Antibody Fv variants against a bacterial HTH cro/C1-type domain-containing protein

The target is a bacterial HTH cro/C1-type domain-containing protein: MKTTFGEYIRLLRNKNELTLTQLAAKLDLDSANLSKIENGKRDFDEKRLPKLAKIFKLNLTELRNEYVTDQIGKHIYETNCTKQLLQVAEEKAEYRRKLNKTLQA

The starting Fv, with its heavy (H:) and light (L:) chains each numbered sequentially, is: VH: QVHLVQSGAEVKEPGSSVTVSCKASGGSLYEYTISWVRQAPGQGLEWMGGISLLRDKRTSAQRFQGRVTFTADESTTTVYMDLSSLRSDDTAVYYCARAKLKFAFALKDESEEDRYSWGQGTLVTVSS VL: EIVMTQSPATLSLSSGERATLSCRASRSVGSDLAWYQQKPGQAPRLLIYDASNRATGFSARFAGSGSGTEFTLTISSLQSEDSAIYYCQQYVDGLLLTFGQGTKVEIK

Structure prediction before any mutation:
Amino acid sequence: MKTTFGEYIRLLRNKNELTLTQLAAKLDLDSANLSKIENGKRDFDEKRLPKLAKIFKLNLTELRNEYVTDQIGKHIYETNCTKQLLQVAEEKAEYRRKLNKTLQA
Amino acid sequence: QVHLVQSGAEVKEPGSSVTVSCKASGGSLYEYTISWVRQAPGQGLEWMGGISLLRDKRTSAQRFQGRVTFTADESTTTVYMDLSSLRSDDTAVYYCARAKLKFAFALKDESEEDRYSWGQGTLVTVSS
Amino acid sequence: EIVMTQSPATLSLSSGERATLSCRASRSVGSDLAWYQQKPGQAPRLLIYDASNRATGFSARFAGSGSGTEFTLTISSLQSEDSAIYYCQQYVDGLLLTFGQGTKVEIK
Repeated sequence: MKTTFGEYIRLLRNKNELTLTQLAAKLDLDSANLSKIENGKRDFDEKRLPKLAKIFKLNLTELRNEYVTDQIGKHIYETNCTKQLLQVAEEKAEYRRKLNKTLQA
Repeated sequence: QVHLVQSGAEVKEPGSSVTVSCKASGGSLYEYTISWVRQAPGQGLEWMGGISLLRDKRTSAQRFQGRVTFTADESTTTVYMDLSSLRSDDTAVYYCARAKLKFAFALKDESEEDRYSWGQGTLVTVSS
Repeated sequence: EIVMTQSPATLSLSSGERATLSCRASRSVGSDLAWYQQKPGQAPRLLIYDASNRATGFSARFAGSGSGTEFTLTISSLQSEDSAIYYCQQYVDGLLLTFGQGTKVEIK
């Protein structure tokens, strides 16, 4: 079954027997803000991923991949992005990679 | 591995209520959804509803709305199904079953054997 | 609600024959499909998960395939112990489940 990044945070919190208030304090958030993040009502700040990984002793690269795929999925849903449009988006991403190589040369 | 152990068989009168318990062991209730499925004699499998602690969500099949309630006790890792206003056609074996929640790149939750597991079943007989 | 439709209702075959069971979903379920085997007087037993992955304890004679709305369970060489009712079941969101009505497999 597929999940959201907020649901992943909530799973980590409950498995480690942390209250909403306890985890929010560790992340420098208030508990209402963390509650909205867990419920998918607010985005988790990417800048806090290293701290989240440290709290739960996670691999940061894997955690960042989980976060990024959820953010992409959310945007696809919110925009009603079609499969055809996703193909164009990948082509634009490849063009940006080529531009970056040219600028570095 | 999560093992699901259900409460024992019950004989009930029409109009009464029954509560079937489903105790999970060997895992976290937050990693799974718990669903309830019944099977009347000689009939197919009928989903009744279920509970997700992670999503704080309870849902039931439309035909049972108003009659079925799902609850959980985290301290005992037990999920309960309460069915009220029993009728003779509620005679069935009642199963709890679990399904694992998946996370794409947080890779330690892989277990094909935990995809779905079922309790042993609870026979509820509603006398006529 | 996602309706699961199985065909045929009954499949009567000789030992050693290939059995093909079909399951159709009213909307796409991706690969979130399971098959169960149920013998008389027993609880259902998970046979296939994620459309094509065989559960532990089942022979390689059992194979699941398909995605989206069309799924197939194949038993490559039917044995007497394979006589059972087979159910397909979707789990797209993991909480709202639906089952097909079952296919009974018999040995002539």

All structures and binding outcomes described here come from computation, and none has been measured.

The first variant combines H:Tyr30Trp in CDR-H1 with H:Leu101Ile and H:Ala106Val in CDR-H3. Initially, H:Tyr30 rests against target Asn14, H:Leu101 against target Met1 and Thr3, and H:Ala106 against target Tyr8, with a backbone hydrogen bond to target Glu66. Predicted binding is improved, and this becomes the parent sequence on which further replacements are made. H:Trp30 adds target Arg10, H:Ile101 only grazes target Thr3, and H:Val106 meets target Tyr8, Glu62 and Glu66, here without the hydrogen bond. Broader packing at H:30 and H:106 may explain the gain, but no single replacement can be credited.

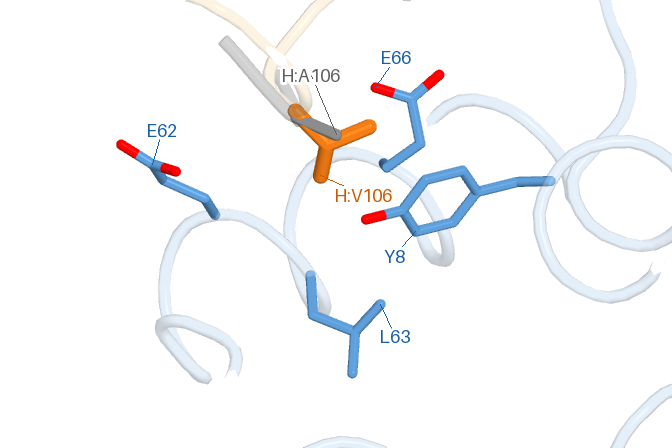
H:Ala106Val beside target Tyr8, Glu62, Leu63 and Glu66, with the old side chain in gray, the new one in orange and target residues in blue. In every panel, a dashed line is a polar contact in that particular model; only those that persist from model to model count as bonds in the text.

The next variant carries H:Phe105Tyr in CDR-H3, with L:Val92His and L:Asp93Glu in CDR-L3. H:Phe105 lies along target Glu62, Asn65, Glu66 and Thr69, its backbone bonded to Glu66. Target Lys2 hydrogen-bonds to the L:Val92 backbone and brushes L:Asp93. The modelled interaction gets much weaker, and the Fv has no reliable placement. Burying a new hydroxyl at H:105 could be costly, though the light-chain replacements may equally be responsible.

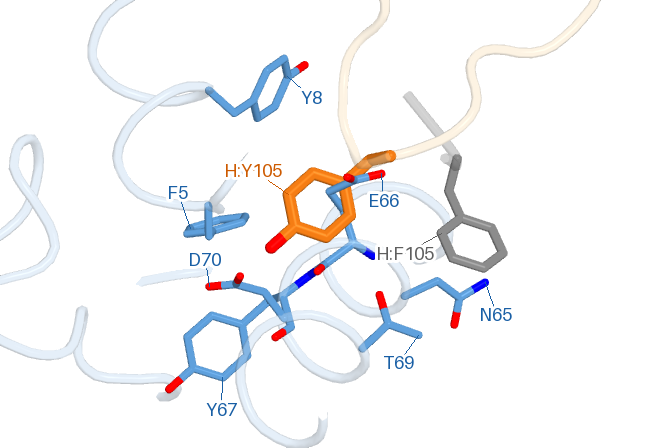
H:Phe105Tyr overlaid on the parent pose, among target residues including Asn65, Glu66 and Thr69.

H:Phe103Gly removes a CDR-H3 ring that sits among target Thr3, Tyr8, Leu11 and Glu66. Predicted binding is sharply reduced. No trustworthy complex emerges, but the ring probably serves as a hydrophobic anchor between the target's helices. Glycine would leave that space empty and make the loop more flexible.

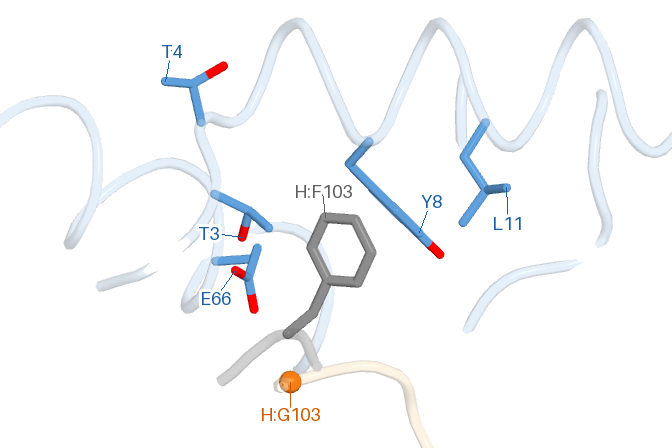
H:Phe103Gly overlaid on the parent pose, near target Thr3, Tyr8, Leu11 and Glu66.

H:Ala104Gly and H:Phe105Ile are tried together with L:Asp32Ser in CDR-L1. Both heavy-chain residues bond to target Glu66 through the backbone, H:Phe105 covers the surrounding helix, and L:Asp32 forms a salt bridge with target Lys2. The result is a far weaker modelled interaction with uncertain geometry. A looser backbone, a missing ring and a lost charge pair are all plausible causes.

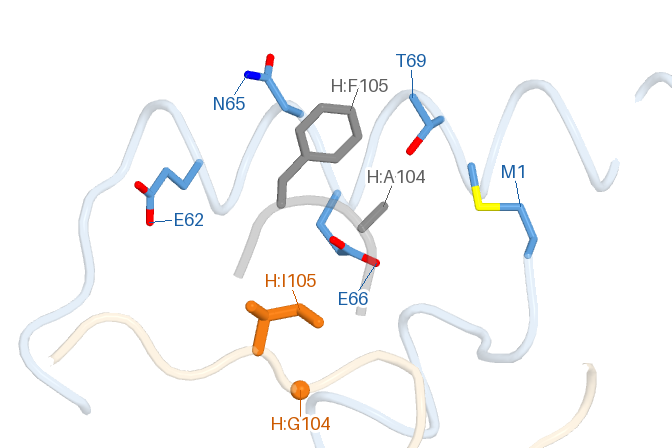
H:Phe105Ile and H:Ala104Gly on the parent pose, with target Met1, Glu62, Asn65, Glu66 and Thr69.

Another variant joins H:Leu54Phe in CDR-H2 with H:Val106Ala and L:Asp93Arg. H:Leu54 nestles against target Glu7, Arg10 and Leu11, with a backbone hydrogen bond to Arg10. H:Val106 contacts target Tyr8, Glu62 and Glu66, while L:Asp93 just reaches target Lys2. Predicted binding is greatly reduced, and the new contacts cannot be assigned. Phenylalanine may crowd the helix, alanine offers less packing surface, and arginine may repel target Lys2, but these effects are not separated.

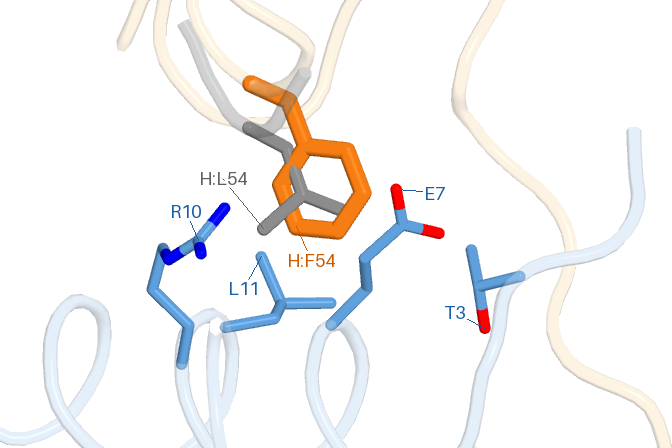
H:Leu54Phe with target Thr3, Glu7, Arg10 and Leu11.

H:Ser52Leu changes a CDR-H2 residue that has no consistent contact with the target. The modelled interaction gets much stronger, and the replacement enters the parent sequence. H:Leu52 lies against target Met1, while H:Ser28 gains contact with target Lys15 and H:Phe103 with target Glu7. Leucine likely gives the methionine a nonpolar partner that the short, polar serine could not provide, and may help the neighboring loops settle.

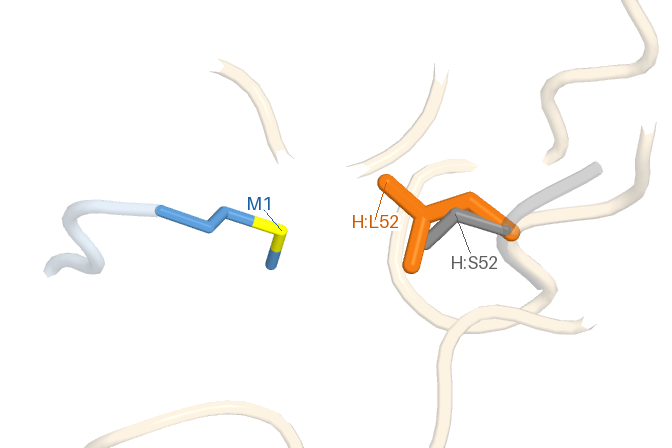
H:Ser52Leu beside target Met1.

In CDR-H3, H:Lys102Leu replaces a residue whose backbone hydrogen-bonds to target Thr3. Predicted binding is severely reduced, with no dependable docking arrangement. The contacts do not explain this, since leucine has the same backbone groups.

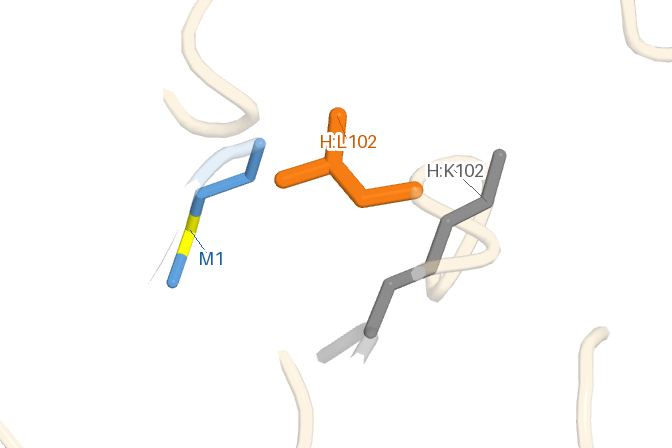
H:Lys102Leu superimposed on the parent pose, near target Met1.

H:Trp30His is combined with L:Asp93Ile and L:Gly94Trp. The tryptophan at H:30 spans target Arg10 and Asn14, and both CDR-L3 residues skim target Met1. The modelled interaction becomes much weaker, and the pose is unresolved. Histidine may cover too little of the helix, or the bulkier CDR-L3 may interfere with the target's N terminus.

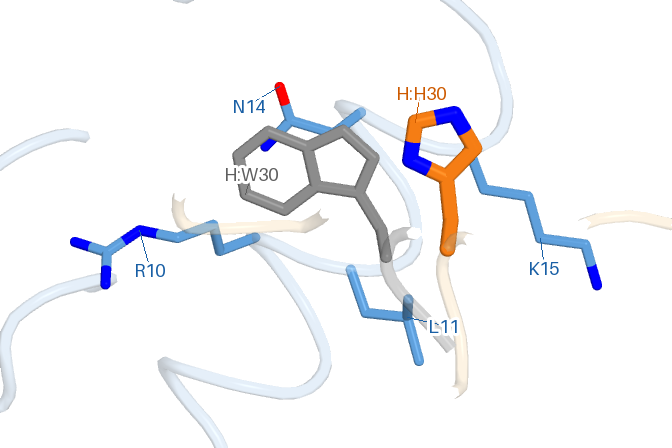
H:Trp30His on the parent pose, with target Arg10, Leu11, Asn14 and Lys15.

H:Ala104Gly is now made alone, at a residue whose backbone bonds to target Glu66. Predicted binding is reduced. H:Gly104 keeps only a marginal contact with that glutamate, which also loses its packing against H:Phe103 and a hydrogen bond that the H:Val106 backbone makes in the current parent. A backbone bond appears between H:Lys102 and target Met1. The alanine methyl group probably helps hold the loop in the shape that surrounds target Glu66.

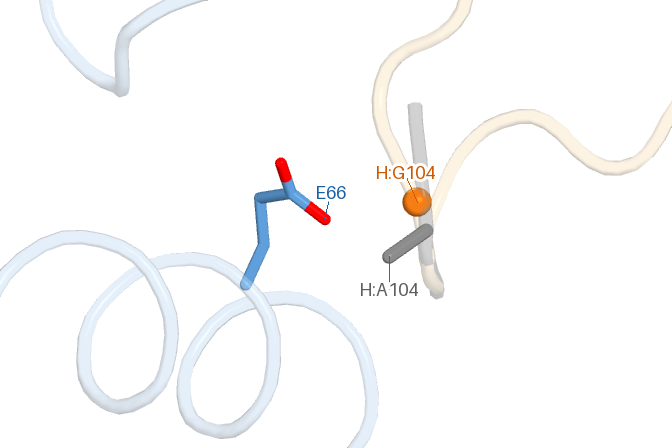
H:Ala104Gly beside target Glu66.

H:Glu31Tyr alters a CDR-H1 residue that leans on target Leu11 and Lys15 and forms a salt bridge with the lysine. A large reduction in predicted binding follows, and the Fv cannot be positioned with confidence. Tyrosine cannot supply the negative charge, and its ring may also be too bulky here.

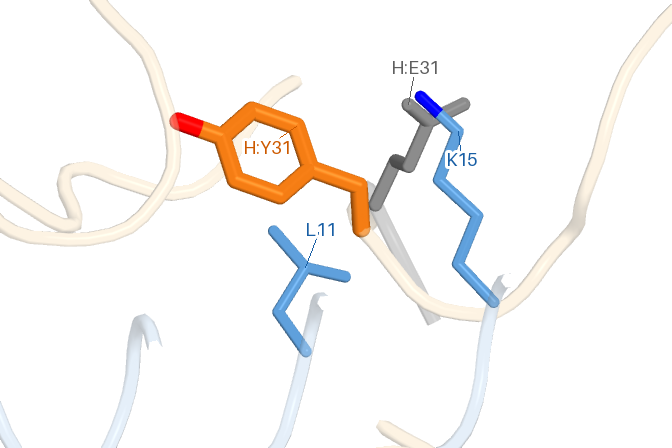
H:Glu31Tyr overlaid on the parent pose, with target Leu11 and Lys15.

H:Ile101Val, H:Phe103Trp and H:Phe105Asp are made together in CDR-H3. In the parent, H:Ile101 touches target Met1; H:Phe103 touches target Thr3, Glu7, Tyr8, Leu11 and Glu66; and H:Phe105 touches target Asn65, Glu66 and Thr69. The modelled interaction gets far weaker. H:Val101 still reaches the methionine, but H:Trp103 retains only target Tyr8 and Leu11. H:Asp105 pairs with target Lys2 and keeps its backbone bond to target Glu66, while bringing a like charge close to that glutamate. Nearby contacts shift too, with H:Val106 leaving target Tyr8 and H:Lys102 losing its bond to target Thr3. Repulsion and poorer aromatic packing likely outweigh the new salt bridge.

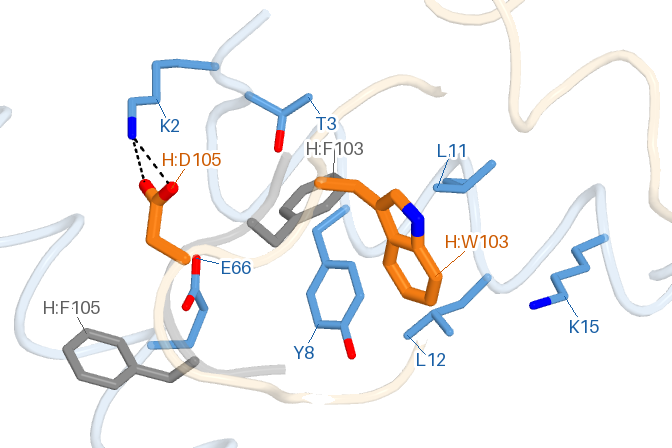
H:Phe103Trp and H:Phe105Asp among target residues including Lys2, Tyr8, Leu11 and Glu66.

H:Ser28Gln lengthens a CDR-H1 side chain that sits against target Lys15. Predicted binding is strongly reduced, leaving no well-defined complex. The position may need a small residue, although the contacts alone do not establish why the loss is so large.

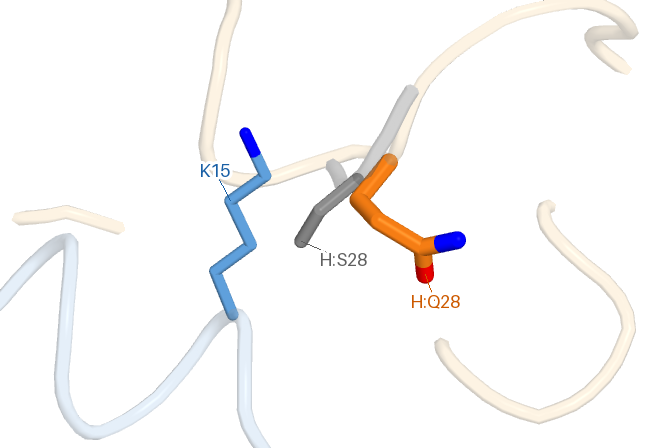
H:Ser28Gln superimposed on the parent pose, beside target Lys15.

H:Ile101Val, this time alone, trims a side chain in contact with target Met1. The modelled interaction gets weaker. Valine still meets the methionine, but H:Ser28 loses target Lys15, suggesting that the smaller residue fills the space less well and alters how the Fv sits. The loss is milder than when H:103 and H:105 change with it, so that pair probably adds a cost of its own.

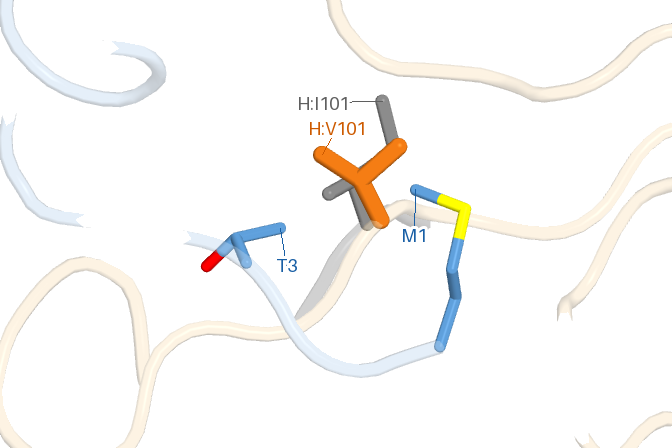
H:Ile101Val with target Met1 and Thr3.

H:Leu107Glu puts a charge at a CDR-H3 position with no persistent target contact. Predicted binding is improved, and this variant becomes the parent sequence. H:Glu107 rests against target Tyr8, hydrogen-bonds to it and forms a salt bridge with target Lys15. The gain likely arises because a carboxylate can engage both the tyrosine hydroxyl and the lysine amino group, which leucine cannot.

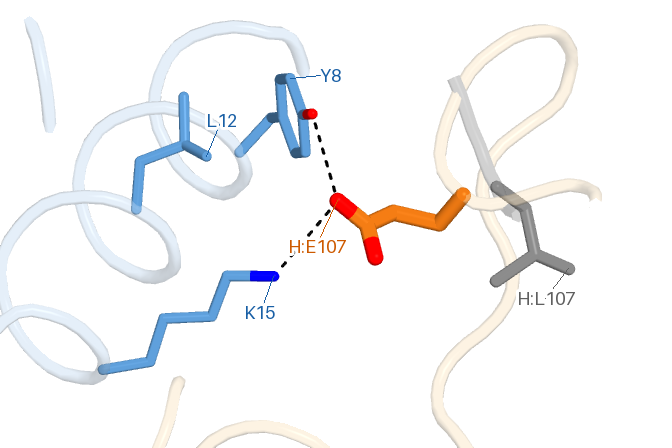
H:Leu107Glu with target Tyr8, Leu12 and Lys15.

H:Ile101Tyr introduces a ring where isoleucine adjoins target Met1. The modelled interaction is much weaker, and no credible binding geometry is found. Together with the valine result, this suggests a space suited to a medium aliphatic side chain, which valine underfills and tyrosine overfills.

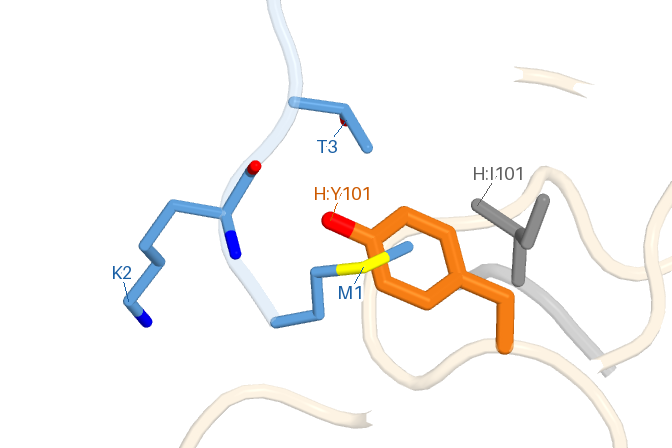
H:Ile101Tyr on the parent pose, near target Met1, Lys2 and Thr3.

H:Lys108Glu reverses the charge of a CDR-H3 residue that forms a salt bridge with target Glu62. Predicted binding is reduced. H:Glu108 finds no lasting partner, H:Val106 loses its backbone bond to target Glu66, and H:Glu107 lets go of target Tyr8. The lysine appears to tether this stretch of loop to an acidic part of the target.

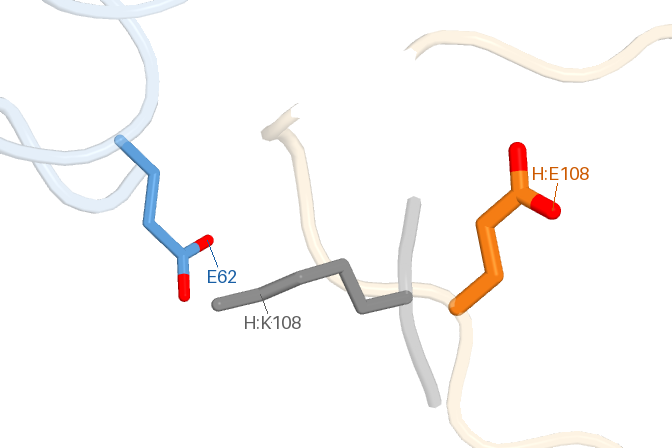
H:Lys108Glu beside target Glu62.

H:Trp30Leu replaces the ring that covers target Arg10 and Asn14. The modelled interaction gets far weaker. H:Leu30 reaches only the asparagine. Elsewhere, H:Ser28 parts from target Lys15, H:Phe103 parts from target Glu7, and H:Glu107 loses its hydrogen bond to target Tyr8. The broad indole probably steadies the interface by reaching target Arg10, which neither leucine nor the original tyrosine does.

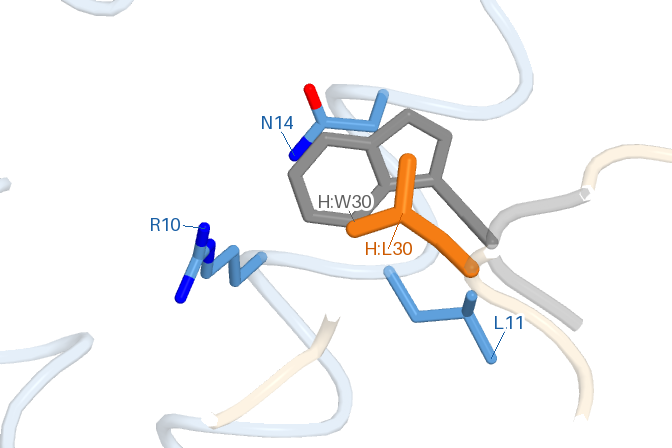
H:Trp30Leu with target Arg10, Leu11 and Asn14.

The best design overall carries H:Tyr30Trp, H:Ser52Leu, H:Leu101Ile, H:Ala106Val and H:Leu107Glu, with the light chain unaltered. Its predicted binding is greatly improved over the start, and its interface is modelled with confidence. Its sequence is: VH: QVHLVQSGAEVKEPGSSVTVSCKASGGSLWEYTISWVRQAPGQGLEWMGGILLLRDKRTSAQRFQGRVTFTADESTTTVYMDLSSLRSDDTAVYYCARAKIKFAFVEKDESEEDRYSWGQGTLVTVSS VL: EIVMTQSPATLSLSSGERATLSCRASRSVGSDLAWYQQKPGQAPRLLIYDASNRATGFSARFAGSGSGTEFTLTISSLQSEDSAIYYCQQYVDGLLLTFGQGTKVEIK

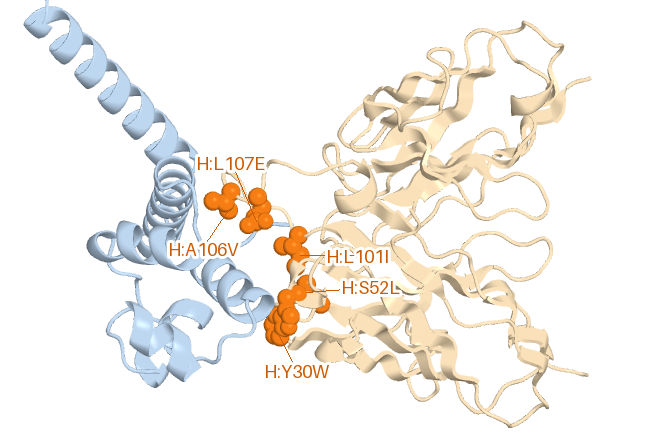
The whole final complex, with the target in pale blue, the Fv in pale orange and side chains that differ from the start as orange spheres.

The predictions favor an interface carried by the heavy chain and centered on CDR-H3. Phenylalanine at H:103 fits against target Tyr8 and Leu11, while the backbones of H:Ala104, H:Phe105 and H:Val106 hold target Glu66. The side chains at H:105 and H:106 add packing, though neither is tested alone. Near target Met1, medium aliphatic residues are preferred: isoleucine at H:101 and leucine at H:52, although the latter's direct contact is not among those of the final model. Target Arg10 and Asn14 suit a large aromatic residue at H:30, with H:Leu54 retained alongside on the same helix.

The favored design also matches the target's charges, with glutamates at H:31 and H:107 facing target Lys15, H:Lys108 facing target Glu62, and the unvaried H:Arg55 facing target Glu7. The predictions argue against glycine at H:103 or H:104, valine or tyrosine at H:101, leucine at H:30 or H:102, glutamine at H:28, tyrosine at H:31, and acidic side chains directed toward target Glu62 and Glu66.